Design review of a minibinder for a Bacillus LXG domain-containing protein

The site on this LXG domain-containing protein from Bacillus is a long helical surface, rich in aliphatic and aromatic side chains but interrupted by hydroxyl groups and charges. A binder has to cover the nonpolar stretches while leaving the polar groups with either a partner or access to water.

The target sequence, which may be one domain of the protein: MNVDEMTTIYKYLQEILSTFENEIQASSHNIQQFKYYKDGKAKQVVSEYEKILNKTMEIRDHYARIMSLVAYTLNSMMETDEKLAQEIIEKIGV

The starting design, an 84-residue minibinder: MKELLKAIDQSEKAFRKLIAAEEPITEIAKKEIEKSSPHVRQLLSRLIEIQEEISESIKERLEQAEKLKEVIEEIIEEEEEEEE

Here is the predicted structure of the unmutated complex.
């Protein structure tokens, strides 16, 4: 894989993280205004949706780790040090 | 309730953006993996594996959100009938 292809991957990862920060996290904050519902059915819907958003935000941490590894690999490719690249591959598995 | 429905709809659009952005990453990785050095192939293989797991999780969250929207629509219909 060349630097251009890795850079393209990095750009898509930036878009993913931006979506978490600007859209999904904002939705998670917006759901707070609905916690005042007293109706059991409506209250259950709000509670279940909050769980969905919280679980989705956990996925963001995985993408942030992937982005860090791609960035480090991109630096290694520019330095052409394959030994260091192998260590990065092992850290991705963690 | 209509405001909650709108909020859920906005988050679903975000989930679909995540899937759309993820697909090119997987395509590039799968296309380039056999052309890559052994170290880069290991990186790409793990990237593909992790992204497939995440993609399935996001699709599950989309499915759950759609079911909740159906419940909200039922609540809205009940409220409109009671008001009339």
């Amino acid at each position: 894989m060349n630097v251009d292809e890795m850079t393209t991957i990095y750009k898509y990862l930036q878009e993913i993280l931006s979506t978490f920060e600007n859209e999904i996290q904002a939705s998670s904050h917006n759901i707070q205004q609905f916690k005042y519902y007293k109706d059991g059915k409506a209250k259950q819907v709000v509670s279940e949706y909050e769980k969905i958003l919280n679980k989705t935000m956990e996925i963001r941490d995985h993408y942030a780790r992937i982005m860090s590894l791609v960035a480090y690999t991109l630096n290694s490719m520019m330095e052409t040090d394959e030994k260091l690249a192998q260590e990065i591959i092992e850290k991705i598995g963690v | 309730m209509k405001e909650l429905l709108k909020a859920i709809d906005q988050s679903e659009k975000a989930f679909r953006k995540l899937i759309a952005a993820e697909e090119p990453i997987t395509e590039i990785a799968k296309k380039e993996i056999e052309k890559s050095s052994p170290h880069v192939r290991q990186l790409l293989s793990r990237l593909i594996e992790i992204q497939e797991e995440i993609s399935e999780s996001i699709k599950e969250r989309l499915e759950q959100a759609e079911k909740l929207k159906e419940v909200i629509e039922e609540i809205i219909e009940e409220e409109e009938e009671e008001e009339e």

All structures and binding outcomes here are computed predictions, with no laboratory measurement behind them.

The binder lays two helices along the site. On the first, binder L4 meets target F34, binder F15 and L18 gather around target I24, and binder I25 and I28 cover target I9. The second runs back, from binder L43 beside target M6 to binder L68 beside target V45 and Y49. Each new design is made from the best design so far and compared with it.

The first design carries R61→L and I75→L on the second helix, and is predicted to bind about as well as the start. Binder R61 lies against target I52, with its positive charge near target K55. Leucine removes that charge and touches both residues, while at binder position 75 it keeps the contact with target K41. Elsewhere, binder A7 gains contacts with target F34 and Y49, and binder L18 loses target I24. Any relief of charge repulsion brings no net gain, and neither substitution is kept.

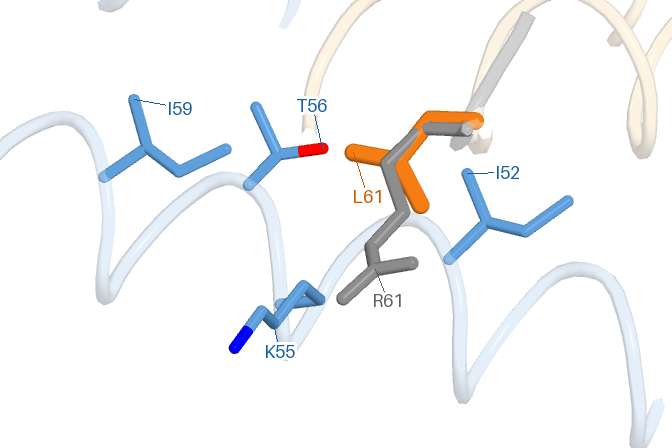
Binder R61→L with target I52, K55, T56 and I59, showing the old side chain in gray, the new one in orange and the target's residues in blue. Here and below, any dashes link polar atoms that lie close in one sampled model; some don't hold up in repeat predictions, and the text doesn't count them.

A14→Q, on the first helix, is predicted to bind far worse. The binder's alanine rests against target I24, and with glutamine the model finds no reliable placement for the binder, so there are no new contacts to inspect. The likely explanation is that the helices approach too closely here for a longer, polar side chain. Alanine stays.

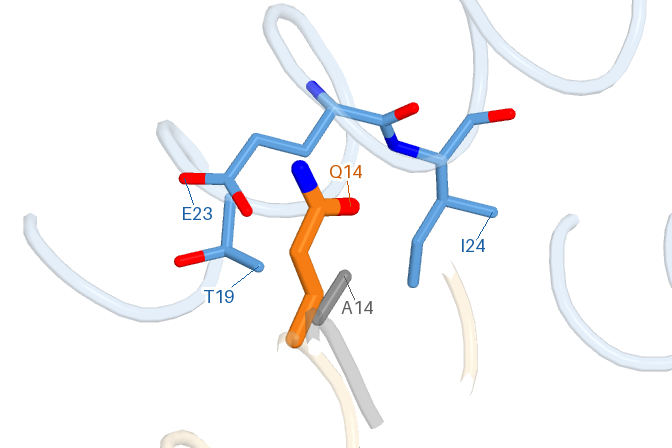
Binder A14→Q, with the variant laid onto the earlier design's pose, beside target T19, E23 and I24.

The substitution L18→Q is predicted to weaken binding greatly. Binder L18 sits among target I16, T19, F20 and I24, a mostly nonpolar patch in the middle of the site, and the variant yields no trustworthy complex. Glutamine is similar in size to leucine, which suggests a problem of polarity: its amide would give up water with little hydrogen bonding in return. The starting design remains the best so far.

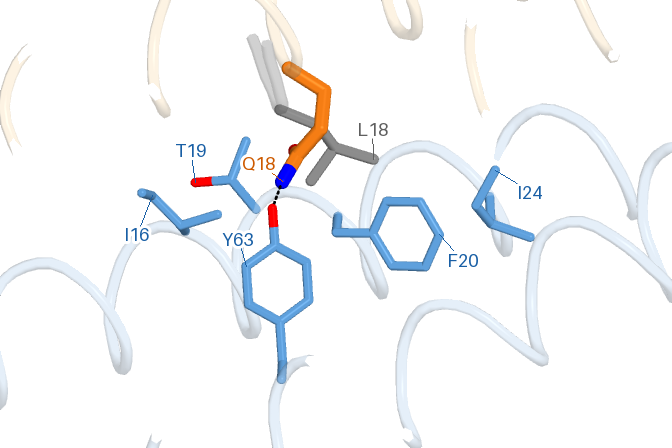
Binder L18→Q among target I16, T19, F20, I24 and Y63.

With L47→M and E78→K together, the design is far less likely to bind, by the model. Binder L47 originally touches target I9 and I66, and binder E78 forms a salt bridge with target K41. The variant's position on the target is uncertain. Lysine would turn an attraction into a repulsion, and flexible methionine may fit less well than leucine, but the two effects cannot be separated. Both substitutions are dropped.

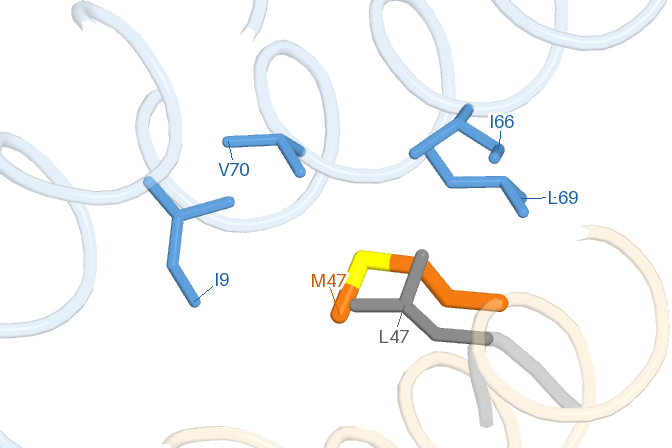
Binder L47→M near target I9, I66, L69 and V70.

P24→A is predicted to boost binding. Binder position 24 lies within the first helix and touches target Y12 with either residue. The new contacts arise elsewhere, as binder S11 hydrogen bonds to target S27 and binder I54 reaches target H62. Proline lacks the backbone hydrogen that a helix uses for bonding, so alanine plausibly makes this helix more regular and helps it settle along the target. This becomes the best design so far, and A24 is carried forward.

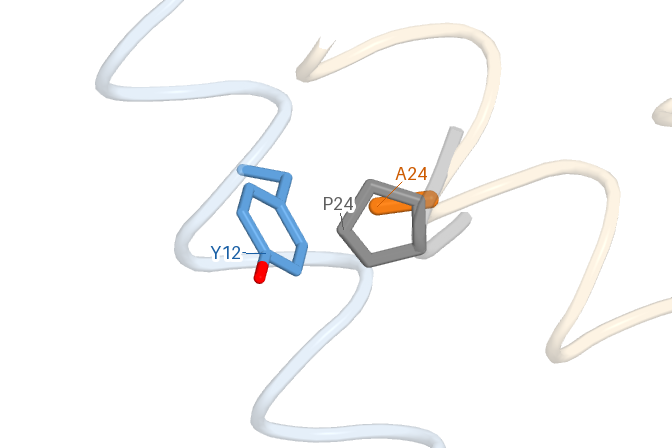
Binder P24→A beside target Y12.

A design combining S11→Q and I72→M is predicted to leave binding about the same. Binder S11 hydrogen bonds to target S27 and Y49. Glutamine keeps those bonds and adds others to target S28 and the backbone of target I24, while methionine at binder position 72 touches target V45 as isoleucine does. Binder L4, A7 and I8 pick up target I31, but binder M1 loses its backbone bond to target Y37, and binder F15 and K17 no longer lie against target I52 and E23, respectively. The gains and losses may cancel, and the pair is not kept.

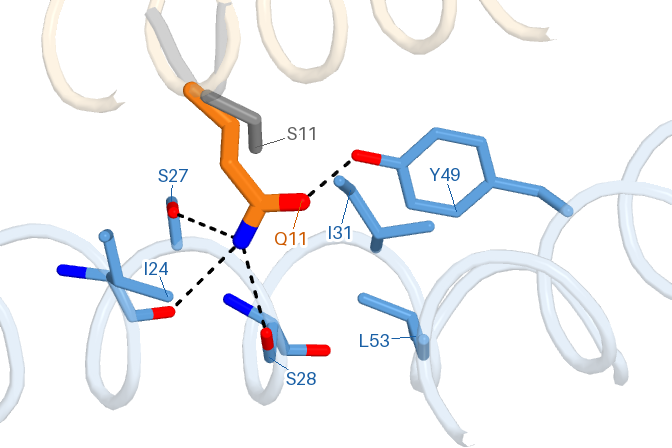
Binder S11→Q with target I24, S27, S28, I31, Y49 and L53.

A7→M, early in the first helix, is predicted to be harmless but no real help. The binder's alanine touches target F34. Methionine extends to target N30, I31 and Y49 as well, and its backbone hydrogen bonds to Y49. There appears to be room here, though the cost of holding a flexible side chain still may offset the added contact. The best design so far retains A7.

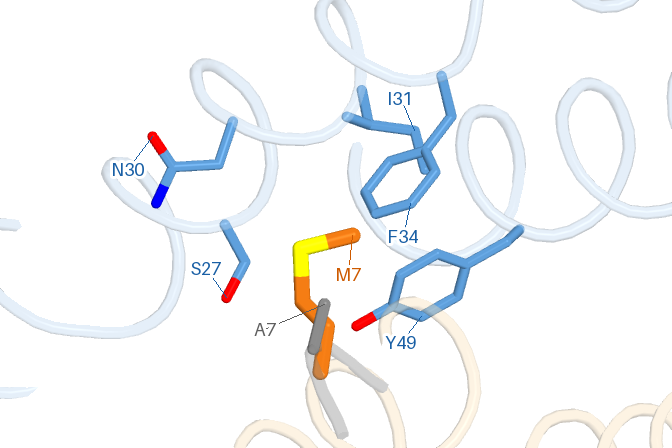
Binder A7→M near target S27, N30, I31, F34 and Y49.

Introducing L43→K and A65→K on the second helix is predicted to diminish binding sharply. Binder L43 nestles against target M6, L69 and T73, whereas binder A65 only grazes target I52. With both lysines present, the model cannot settle on a bound arrangement. Each would bring a charge toward nonpolar target surface, and the first also removes a well-seated leucine, so either could be responsible. Neither is carried forward.

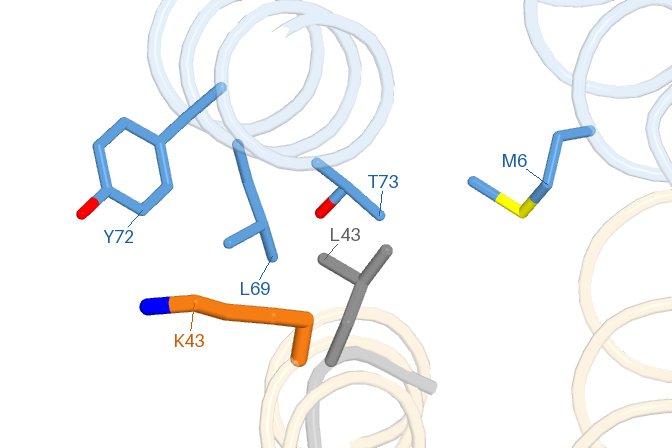
Binder L43→K with target M6, L69, Y72 and T73.

For K35→Q, predicted binding is essentially unchanged. Binder position 35, at the end of the first helix, makes only glancing contact with target M1 as either lysine or glutamine. Its charge seems to matter little at this margin of the interface, and K35 stays.

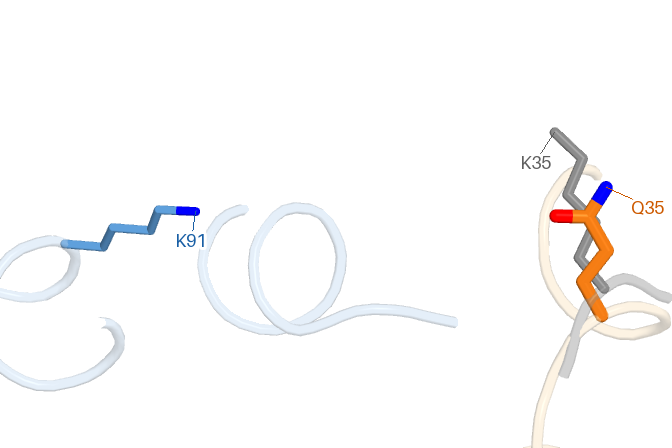
Binder K35→Q with target K91.

The design with M1→F and F15→Y is predicted to bind much worse. Binder M1 touches target Y37 and A42 and makes a backbone hydrogen bond to Y37, while binder F15 lies among target I24, I52 and T56. No dependable complex emerges for the variant. Tyrosine might force a hydroxyl into a snug, largely nonpolar space, or the ring at the binder's terminus might fit poorly. The pairing leaves the cause open, and both are discarded.

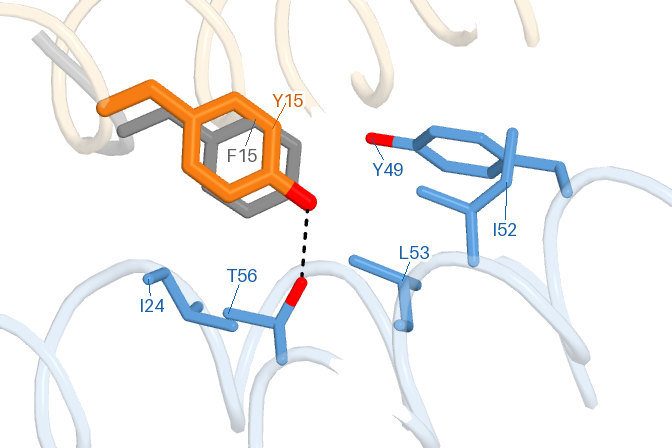
Binder F15→Y among target I24, Y49, I52, L53 and T56.

Together, K31→A and I54→Y are predicted to strengthen binding. Binder I54 lies against target I59, H62 and Y63. Tyrosine keeps the contacts with I59 and H62 and adds a hydrogen bond to the histidine, a sensible match for a patch with both nonpolar and polar character. Binder position 31 has no lasting contact with the target before or after. Farther away, binder A7 takes over from S11 in lying against target Y49. The tyrosine offers the more visible explanation, but alanine may also stabilize the first helix, so the credit belongs to the pair. Both join A24 in the best design so far.

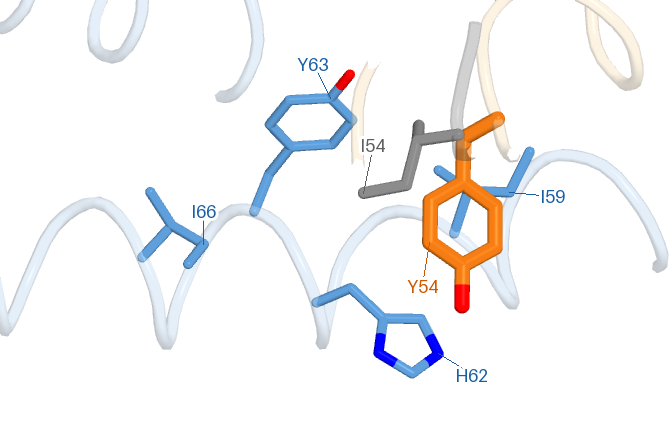
Binder I54→Y beside target I59, H62, Y63 and I66.

L4→F with L43→E is predicted to be harmful. Binder L4 touches target F34 and Y49, and phenylalanine spreads onto target I31, V45 and V46 too. At the other end, binder L43 touches target M6 and V70, whereas glutamate loses both and merely brushes target L69. Binder A7 also loses its contacts with target Y49, and binder S11 its bond to target S27. A charge at position 43 is again a suspect, but the larger ring may be displacing its neighbors as well. The design is set aside.

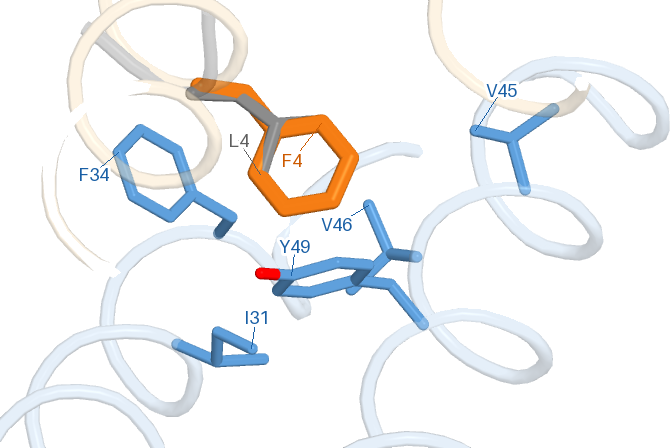
Binder L4→F with target I31, F34, V45, V46 and Y49.

Q10→S makes the design neither more nor less likely to bind, by the model. Neither residue at this position on the binder's first helix holds a consistent contact with the target, which fits the lack of effect. The best design so far keeps Q10.

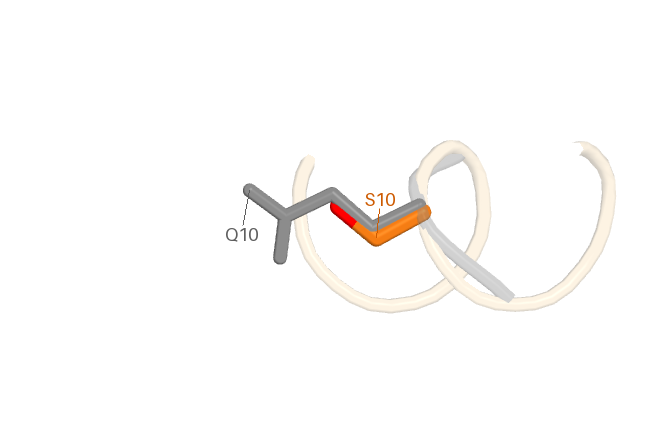
Binder Q10→S, with no target residue close enough to be drawn.

The second-helix pair R46→K and I50→L is predicted to be roughly neutral for binding. Binder R46 and I50 both touch target I66. Lysine lets go of it, leucine maintains the contact, and binder Y54 now reaches it too. Target I66 thus stays covered, which may be why these conservative substitutions change so little. Neither is adopted.

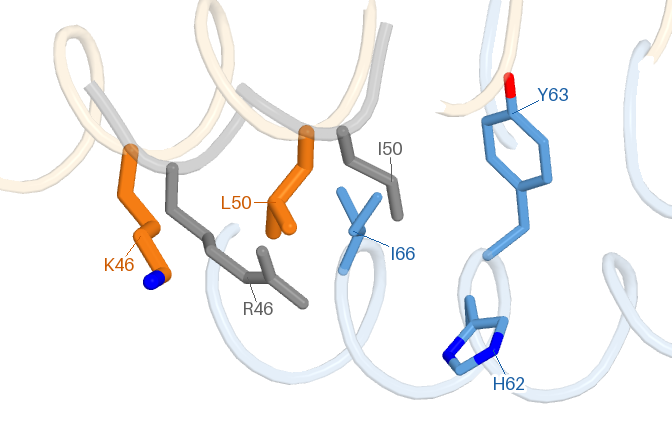
Binder I50→L and R46→K near target H62, Y63 and I66.

A design bearing S11→T and E22→I is predicted to bind better. Threonine at binder position 11 preserves the hydrogen bonds to target S27 and Y49 and, with its extra methyl group, also rests against Y49. Binder E22 both touches and hydrogen bonds to target Y63, and isoleucine keeps the contact without the bond or the charge. Binder L43 loses target V70 and binder L47 loses target I9. More nonpolar surface beside the target's tyrosines plausibly outweighs these losses, although neither substitution is tested alone. Both are carried into the new best design so far.

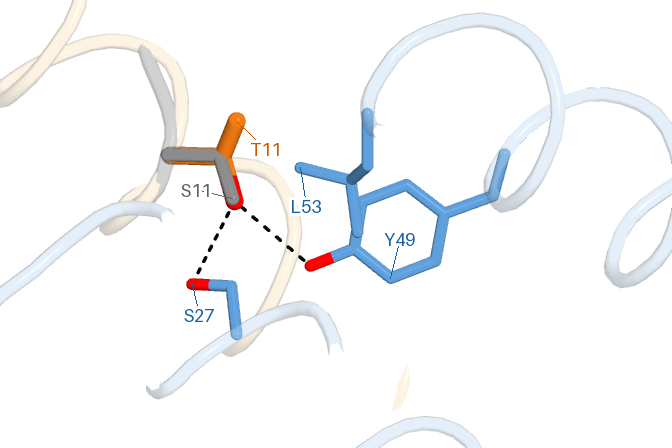
Binder S11→T with target S27, Y49 and L53.

Q10→S, now combined with S57→E, is predicted to weaken binding. Binder position 10 remains clear of the target. Binder S57 skims target I59, and glutamate there finds no stable partner. Binder L4 gains target V46 and binder I22 gains target I16, while binder A7 no longer lies against target Y49. Because Q10→S alone is neutral in an earlier design, S57→E is the likelier cause, perhaps through placing a charge near nonpolar surface. The contacts themselves offer no clear explanation, and the pair is not kept.

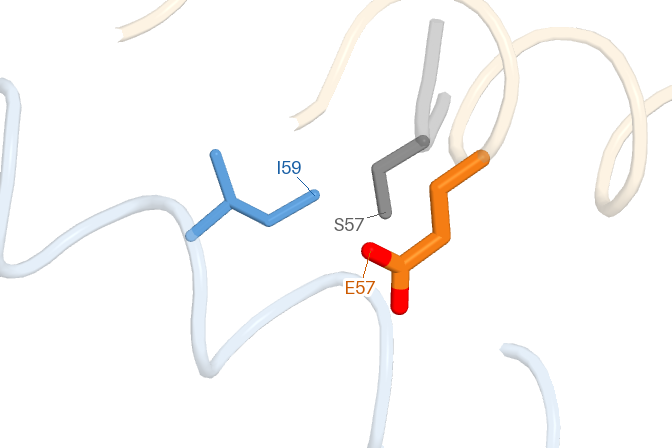
Binder S57→E beside target I59.

The best design overall carries S11→T, E22→I, P24→A, K31→A and I54→Y. It is predicted to bind far better than the start, and its interface is modelled with confidence.

Its sequence: MKELLKAIDQTEKAFRKLIAAIEAITEIAKAEIEKSSPHVRQLLSRLIEIQEEYSESIKERLEQAEKLKEVIEEIIEEEEEEEE

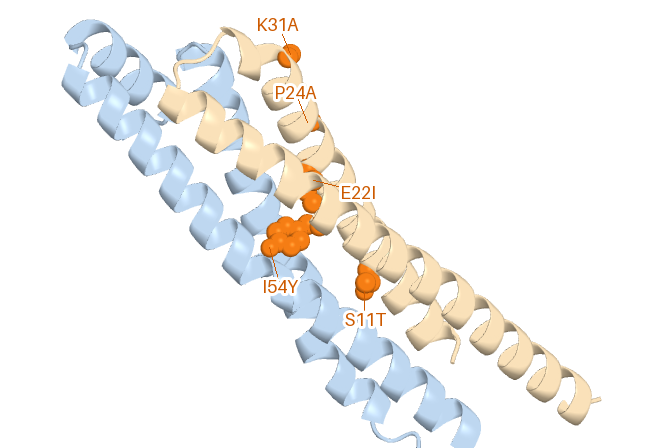
The whole final complex, with the target in pale blue, the binder in pale orange and the side chains that differ from the start as orange spheres.

For this target, the predictions favor a long nonpolar face on two regular helices. At its center, binder F15 and L18 cover the surface around target I16, F20, I24 and I52, and a small residue, A14, allows a close approach. Binder L4, I8 and L68 supply nonpolar side chains toward target F34, V45 and Y49, while binder I25, I28, L43 and L47 do the same toward target M6, I9 and I66. Alanine is preferred to proline at binder position 24.

The favored polar groups have specific partners: binder T11 bonds to target S27 and Y49, binder Y54 to target H62, and binder K17 pairs with target E23. Support for T11 comes jointly with the nonpolar I22, and support for Y54 jointly with A31. Extra contacts from longer side chains at binder positions 7 and 11 bring no predicted gain in the designs tried. The predictions argue most directly against glutamine at binder positions 14 and 18. With less certainty, because the substitutions come in pairs, they also discourage a charge of either sign at position 43, glutamate at 57, tyrosine at 15 and lysine at 65 or 78.